Interviewer: The target is the FKBP-type PPIase domain of trigger factor from Synechococcus sp.: GDVAVVSFSGVFSDDKSAIEGGSANGLDVELEEGRMISGFVEGVVGMKPGDKKDVDCQFPDDYPEETCRGRKALFSISLDELKGRELP

The starting design is a 71-residue minibinder: GAREVLRRFLRRSRRFRRIYRRSRTFRRAVEAYLENPRRAIPYLMLIPEDDEEYRMFMEFVRAVREYERQQ

Here is the predicted structure of the unmutated complex.
């Protein structure tokens, strides 16, 4: 499957505070056919290298990190690279 | 510590082992969580909440939290 390399940062939508731990640079995102994908990954589908996009997300009520539980977030996503063409 | 919980899941759960072996994102989420729960956030965002991987991760997290509560 294809691999998208993304960078992102997020804020909580209600108070615009930064999400501690909610950023990454150069994160590999595996894109698999026919599988359910998260709202975050849905935002990445269709992006081209160099694209930037803001994506609204919702943390589940049972999220492992307490400070995120049940909160809405806004992620600024950059697609850095598409790679990982794998041999059949 | 919490690494013992990971060893138990790997030993006792075929489903956990299968997911752990085939999903790089899942492995990274688990390893990051054991270091610091906040470090798991970037990887968890890649996993749909109604996916088997997410549910398995939450089972793992519950076990880690229970283990820590008993210490």
């Amino acid at each position: 499957g294809d691999v998208a390399v993304v960078s992102f940062s997020g804020v909580f939508s209600d108070d615009k505070s930064a999400i501690e731990g909610g950023s990454a640079n150069g994160l590999d995102v595996e894109l698999e056919e026919g599988r359910m994908i998260s709202g975050f990954v849905e935002g990445v589908v269709g992006m081209k290298p160099g694209d930037k996009k803001d994506v609204d997300c919702q943390f589940p009520d049972d999220y492992p990190e307490e400070t995120c539980r049940g909160r809405k977030a806004l992620f600024s996503i950059s697609l850095d690279e598409l790679k990982g063409r794998e041999l059949p | 510590g919490a690494r013992e919980v990971l060893r138990r899941f790997l030993r006792r759960s075929r489903r956990f082992r299968r997911i752990y072996r085939r999903s790089r994102t899942f492995r990274r989420a688990v390893e990051a969580y054991l270091e610091n729960p906040r470090r798991a956030i970037p990887y968890l965002m890649l996993i749909p909440e109604d996916d088997e991987e997410y549910r398995m991760f939450m089972e793992f997290v519950r076990a880690v939290r229970e283990y820590e509560r008993q210490q």

Where do they meet?

Designer: The site includes the target's aromatic Phe8, Phe40 and Phe75, strand residues Leu27 and Val29, a loop running from Met36 to Ser38, and a stretch from Pro60 to Glu65. The binder faces it with its fourth and fifth helices and the loop between them. All structures and effects of changes here are inferred from computer predictions, not measured.

Interviewer: Taking the start as the working design, do Arg38Asn and Ile41Leu together disrupt association?

Designer: Yes, association is predicted to suffer. In the binder's fourth helix, Arg38 forms salt bridges with target Glu20 and Glu65, while Ile41 rests against target Gly21, Tyr63 and Glu65. Asparagine has no charge, and leucine branches differently. The variant cannot be placed reliably, and either change could be responsible.

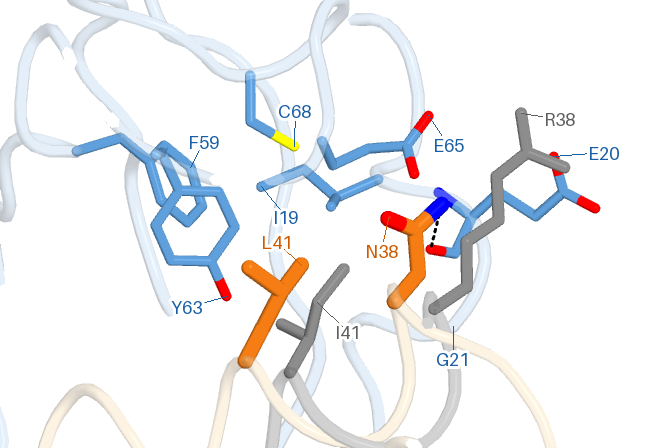
Ile41Leu and Arg38Asn near target Glu20, Gly21, Tyr63 and Glu65, with old side chains gray, new ones orange and target residues blue. Here and below, any dashes link polar atoms that lie close in one sampled model; the text counts only contacts that most of the models share.

Interviewer: Is Pro42Leu likely to hurt the interaction?

Designer: Yes, it likely does. Binder Pro42, in the same helix, grazes target Phe8, Gly21, Ser23, Ala24 and Leu27. With leucine, the binding arrangement becomes uncertain. A compact ring may suit this spot better than a projecting side chain.

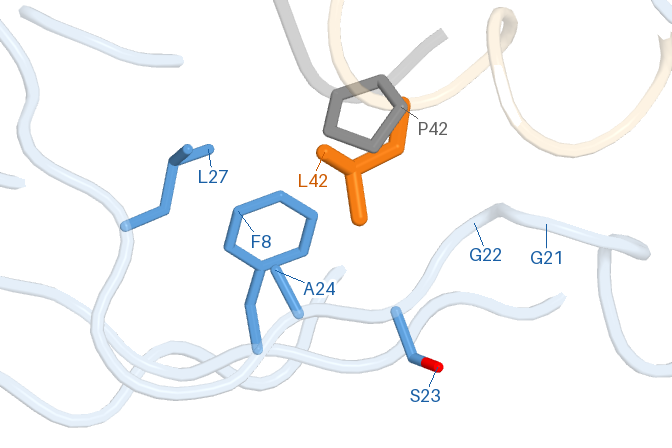
Pro42Leu beside target Phe8, Gly21, Ser23, Ala24 and Leu27.

Interviewer: Characterise the binding outcome of Pro37Tyr.

Designer: Greatly impaired binding, as modelled. Binder Pro37 only brushes target Glu65, too little to explain the loss, and the variant has no dependable placement. Proline often suits the start of a helix, so it may help shape the fourth one.

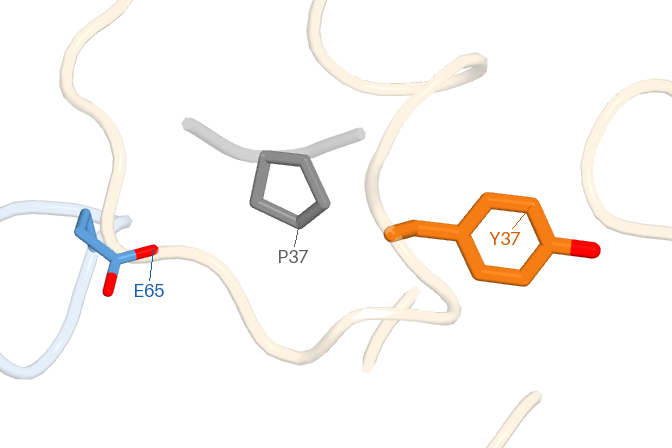
Pro37Tyr near target Glu65, with the variant laid onto the earlier design's pose.

Interviewer: How does the variant with Arg38Ala and Leu44Thr compare with the working design?

Designer: It is predicted to bind more weakly. Alanine cannot make the binder's salt bridges from position 38, and threonine is smaller and more polar than Leu44, which lies against target Tyr63 and Pro64. No clear binding arrangement emerges, and the two effects cannot be separated.

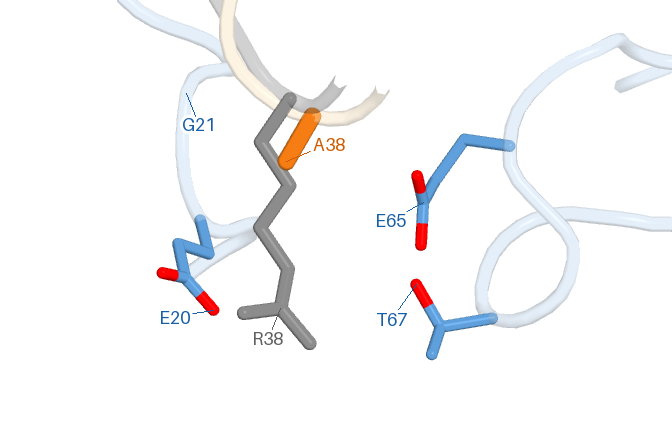
Arg38Ala beside target Glu20, Gly21, Glu65 and Thr67.

Interviewer: Does Ile41Ala disrupt association?

Designer: Yes, the predicted disruption is severe. Alanine removes most of the side chain that the binder sets against target Gly21, Tyr63 and Glu65, and the complex can no longer be modelled with confidence. I infer that this position needs hydrophobic bulk, though the earlier leucine, paired with another change, leaves open whether shape matters too.

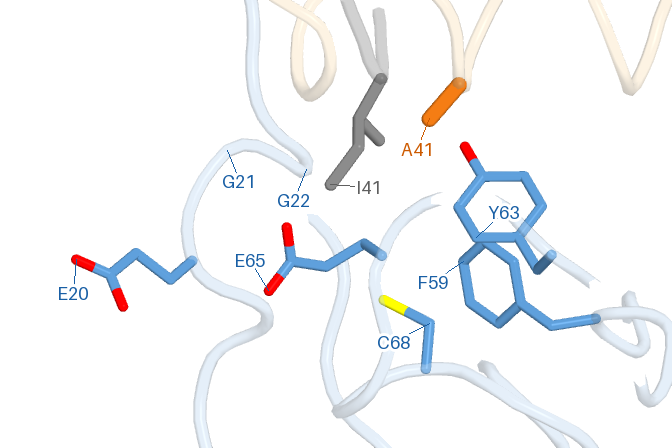
Ile41Ala among target Glu20, Gly21, Phe59, Tyr63 and Glu65.

Interviewer: Would you expect Met45Leu to hurt the interaction?

Designer: No, it should actually help, and it enters the working design. At this position in the binder's fourth helix, both residues nestle against target Phe8, Phe40 and Phe75 and keep a backbone hydrogen bond to target Ser38. The partners do not explain the gain, but leucine, being less flexible, may fit the aromatic pocket at less cost.

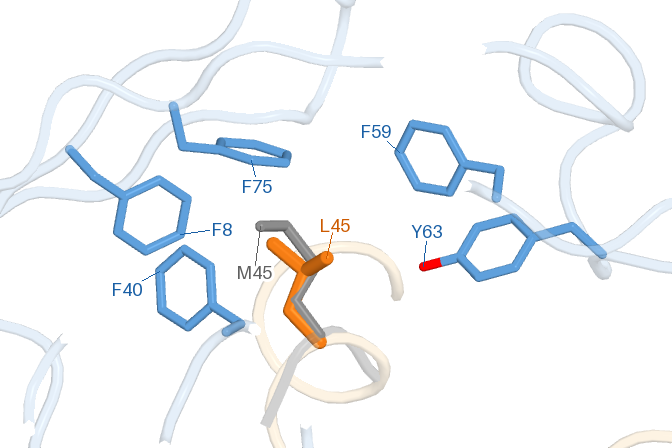
Met45Leu among target Phe8, Phe40, Phe59, Tyr63 and Phe75.

Interviewer: What is the binding outcome of Leu46Gln?

Designer: Improved binding is predicted, so it is carried forward. Binder Leu46 touches target Leu27, Val29, Phe40 and Val41, whereas glutamine keeps only the two valines. Lost contacts hardly explain an improvement. Perhaps a side chain with a polar tip sits more comfortably beside the pocket.

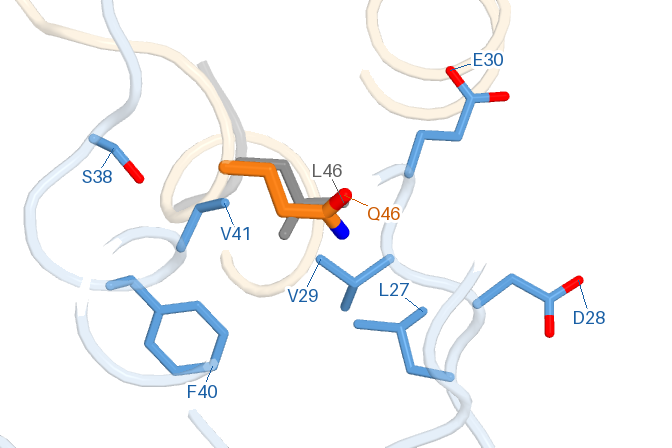
Leu46Gln beside target Leu27, Val29, Phe40 and Val41.

Interviewer: Describe how the Asp50Phe variant binds compared with the working design.

Designer: It is modelled as binding more tightly, and the change stays. Asp50, in the binder's loop, just brushes target Met36, and phenylalanine makes no lasting target contact. The benefit may be indirect, through loop shape or through removing a negative charge near an acidic target.

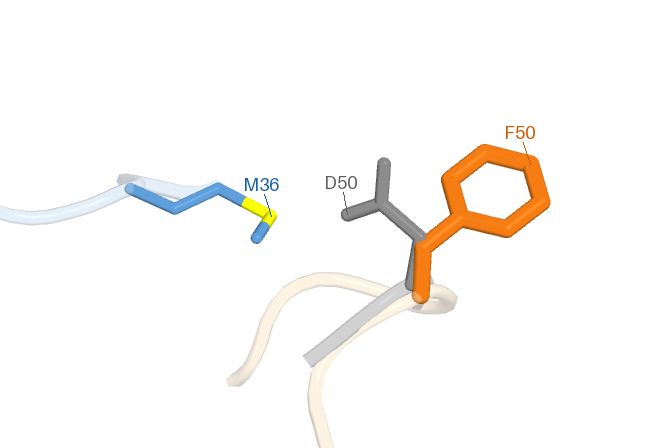
Asp50Phe near target Met36.

Interviewer: Does Ile47Met disrupt association?

Designer: Yes, in the prediction it does. Either residue in this binder loop position only skims target Ser38. Elsewhere, binder Tyr54 gains contact with target Pro64, and binder Met58 with target Asp62, so the contacts do not account for the loss. Branched isoleucine may support the loop better.

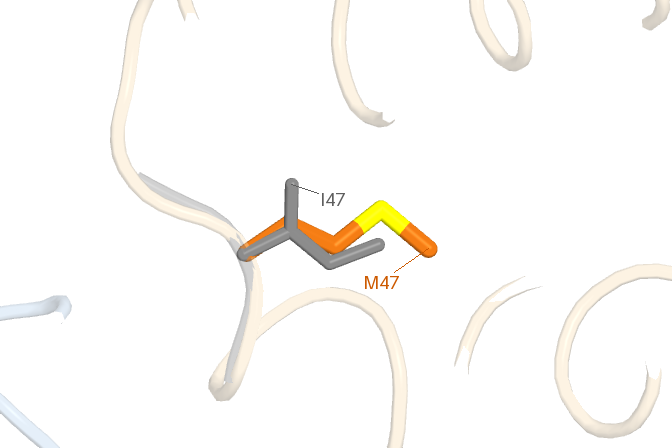
Ile47Met, with no target residue close enough to be drawn.

Interviewer: Is Val61Ala likely to hurt the interaction?

Designer: Yes, it probably does. Val61, in the binder's fifth helix, presses on target Pro64, which alanine scarcely reaches. Binder Met58 picks up target Asp62, but that apparently cannot make up for thinner hydrophobic cover over the proline ring.

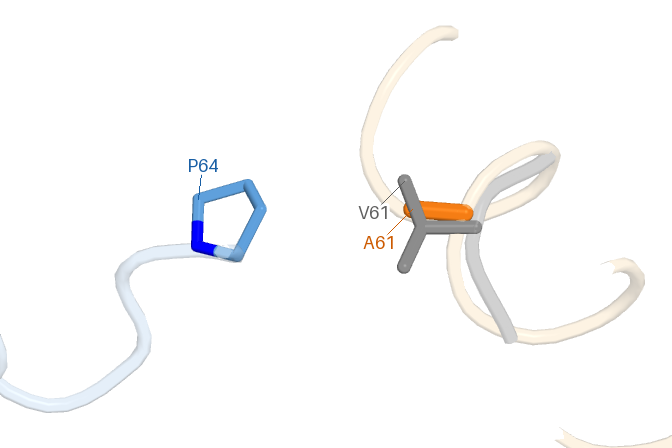
Val61Ala beside target Pro64.

Interviewer: Characterise the outcome of Asn36His.

Designer: Essentially unchanged binding, as computed. Neither residue at this position, in the loop before the binder's fourth helix, makes a persistent target contact. The working design keeps asparagine.

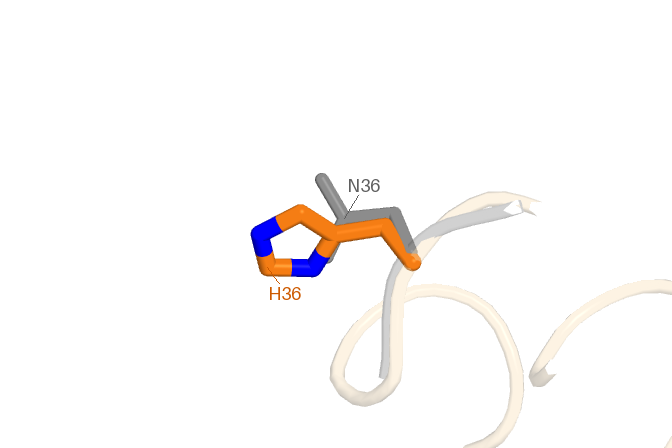
Asn36His, with no target residue near enough to be shown.

Interviewer: How does the variant with Pro48Gly and Phe50Asp compare?

Designer: Its predicted binding is weaker. Pro48, in the binder's loop, lies against target Met36, Ile37 and Ser38, which glycine only grazes. The restored Asp50 touches target Met36 and binder Met58 reaches target Asp62, but binder Pro42 loses its packing on target Phe8. Glycine may loosen the loop, yet reversing the helpful Asp50Phe could also explain the result.

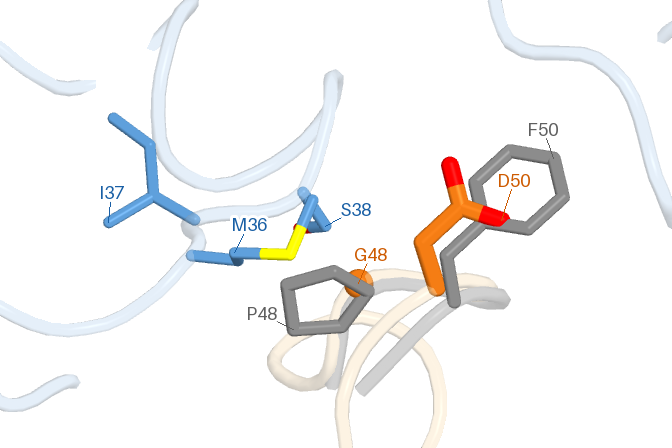
Pro48Gly and Phe50Asp beside target Met36, Ile37 and Ser38.

Interviewer: Do Leu44Val and Glu49Val disrupt association?

Designer: Yes, association is expected to weaken. Binder position 44 still touches target Tyr63 and Pro64, and loop position 49 still touches target Pro60. Losing glutamate even removes a like charge near target Asp62, so the contacts offer no explanation. Valine is shorter than leucine and less suited to a helix, but neither change is isolated.

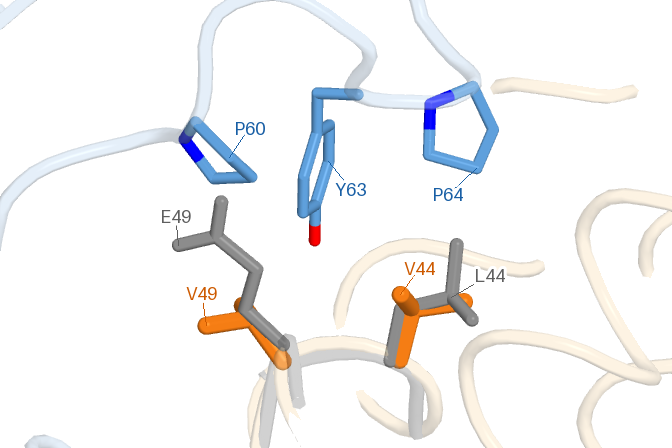
Leu44Val and Glu49Val near target Pro60, Tyr63 and Pro64.

Interviewer: Are Asn36His and Met58Val together likely to hurt the interaction?

Designer: No, they should help, and both join the working design. Binder His36 still has no stable contact, while Val58, in the fifth helix, touches target Pro64 as methionine does. Binder Tyr54 now lies against target Asp62 and Pro64 and hydrogen bonds to the backbone of target Tyr63. Since Asn36His alone makes little difference, Met58Val is the likelier cause, perhaps by leaving the tyrosine room to settle.

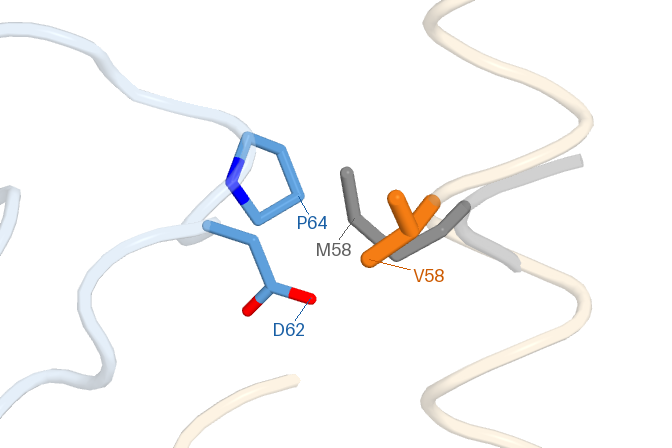
Met58Val beside target Asp62 and Pro64.

Interviewer: What is the binding outcome of Glu52Pro?

Designer: Predicted binding is about the same. Neither residue holds a contact with the target, and this position is early in the binder's fifth helix, where proline is often tolerated. Glutamate stays.

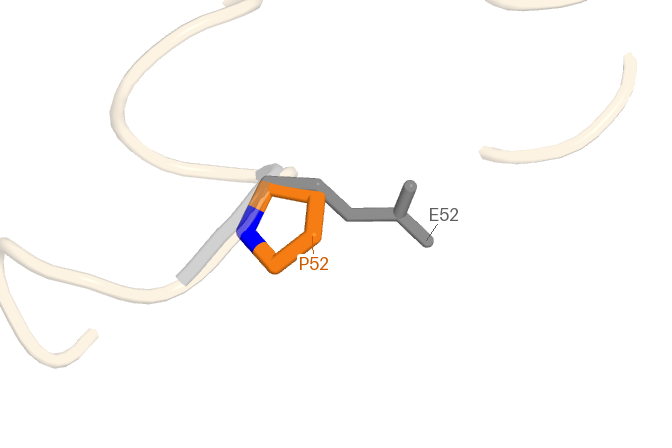
Glu52Pro, with no target residue within drawing range.

Interviewer: Describe how the Arg38Ala variant binds compared with the working design.

Designer: It is predicted to bind more weakly, so arginine stays. Alanine still touches target Glu20 but loses target Glu65 and both salt bridges, and binder Pro42 loses its packing on target Ala24. This isolates a change seen earlier in a pair, and suggests that a long, positive side chain suits these glutamates.

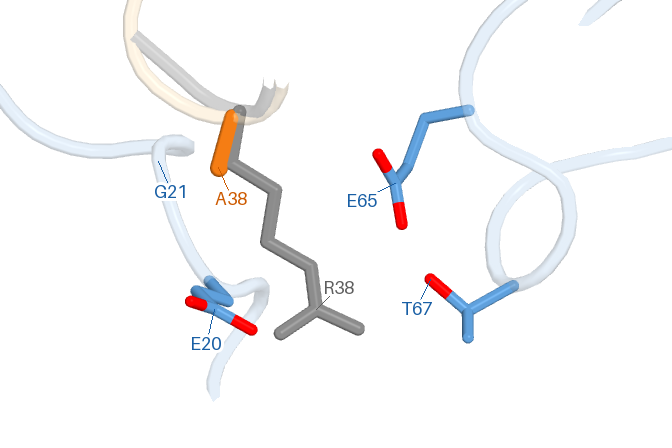
Arg38Ala near target Glu20, Gly21, Glu65 and Thr67.

Interviewer: Which design is best overall?

Designer: The one carrying Asn36His, Met45Leu, Leu46Gln, Asp50Phe and Met58Val. Its predicted binding is far better than the start's, with a confidently modelled interface. Its sequence is: GAREVLRRFLRRSRRFRRIYRRSRTFRRAVEAYLEHPRRAIPYLLQIPEFDEEYRMFVEFVRAVREYERQQ

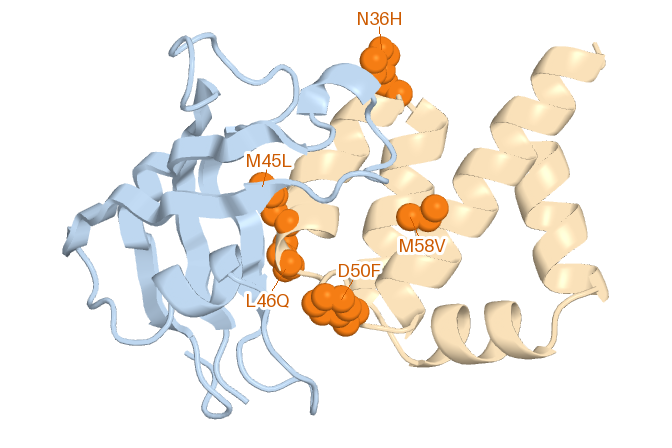
The whole final complex, with the target pale blue, the binder pale orange and side chains that differ from the start as orange spheres.

Interviewer: So what does this target want from a binder?

Designer: The predictions favor a hydrophobic core flanked by charge pairs. Binder Leu45 fills the pocket of target Phe8, Phe40, Phe59 and Phe75, with bulky Ile41 and compact Pro42 nearby and polar Gln46 alongside. Binder Leu44, Phe57, Val58 and Val61 surround target Pro64, where Tyr54 adds packing and hydrogen bonds to target Asp62 and the Tyr63 backbone. Binder Pro48 covers the target's Met36 to Ser38 loop.

Among the charges, they favor binder Arg38 between target Glu20 and Glu65. The final model also pairs binder Arg24 with target Glu30 and binder Glu53 with target Arg35, though neither pair is tested.

They weigh against trimming binder positions 38, 41 or 61 to alanine, putting larger residues in place of Pro37 or Pro42, and exchanging Ile47 for methionine. Shrinking Leu44 or Pro48 looks risky, but that evidence comes only from paired changes. Phenylalanine is favored over aspartate at binder position 50 without a lasting target contact, so contacts alone are an incomplete guide.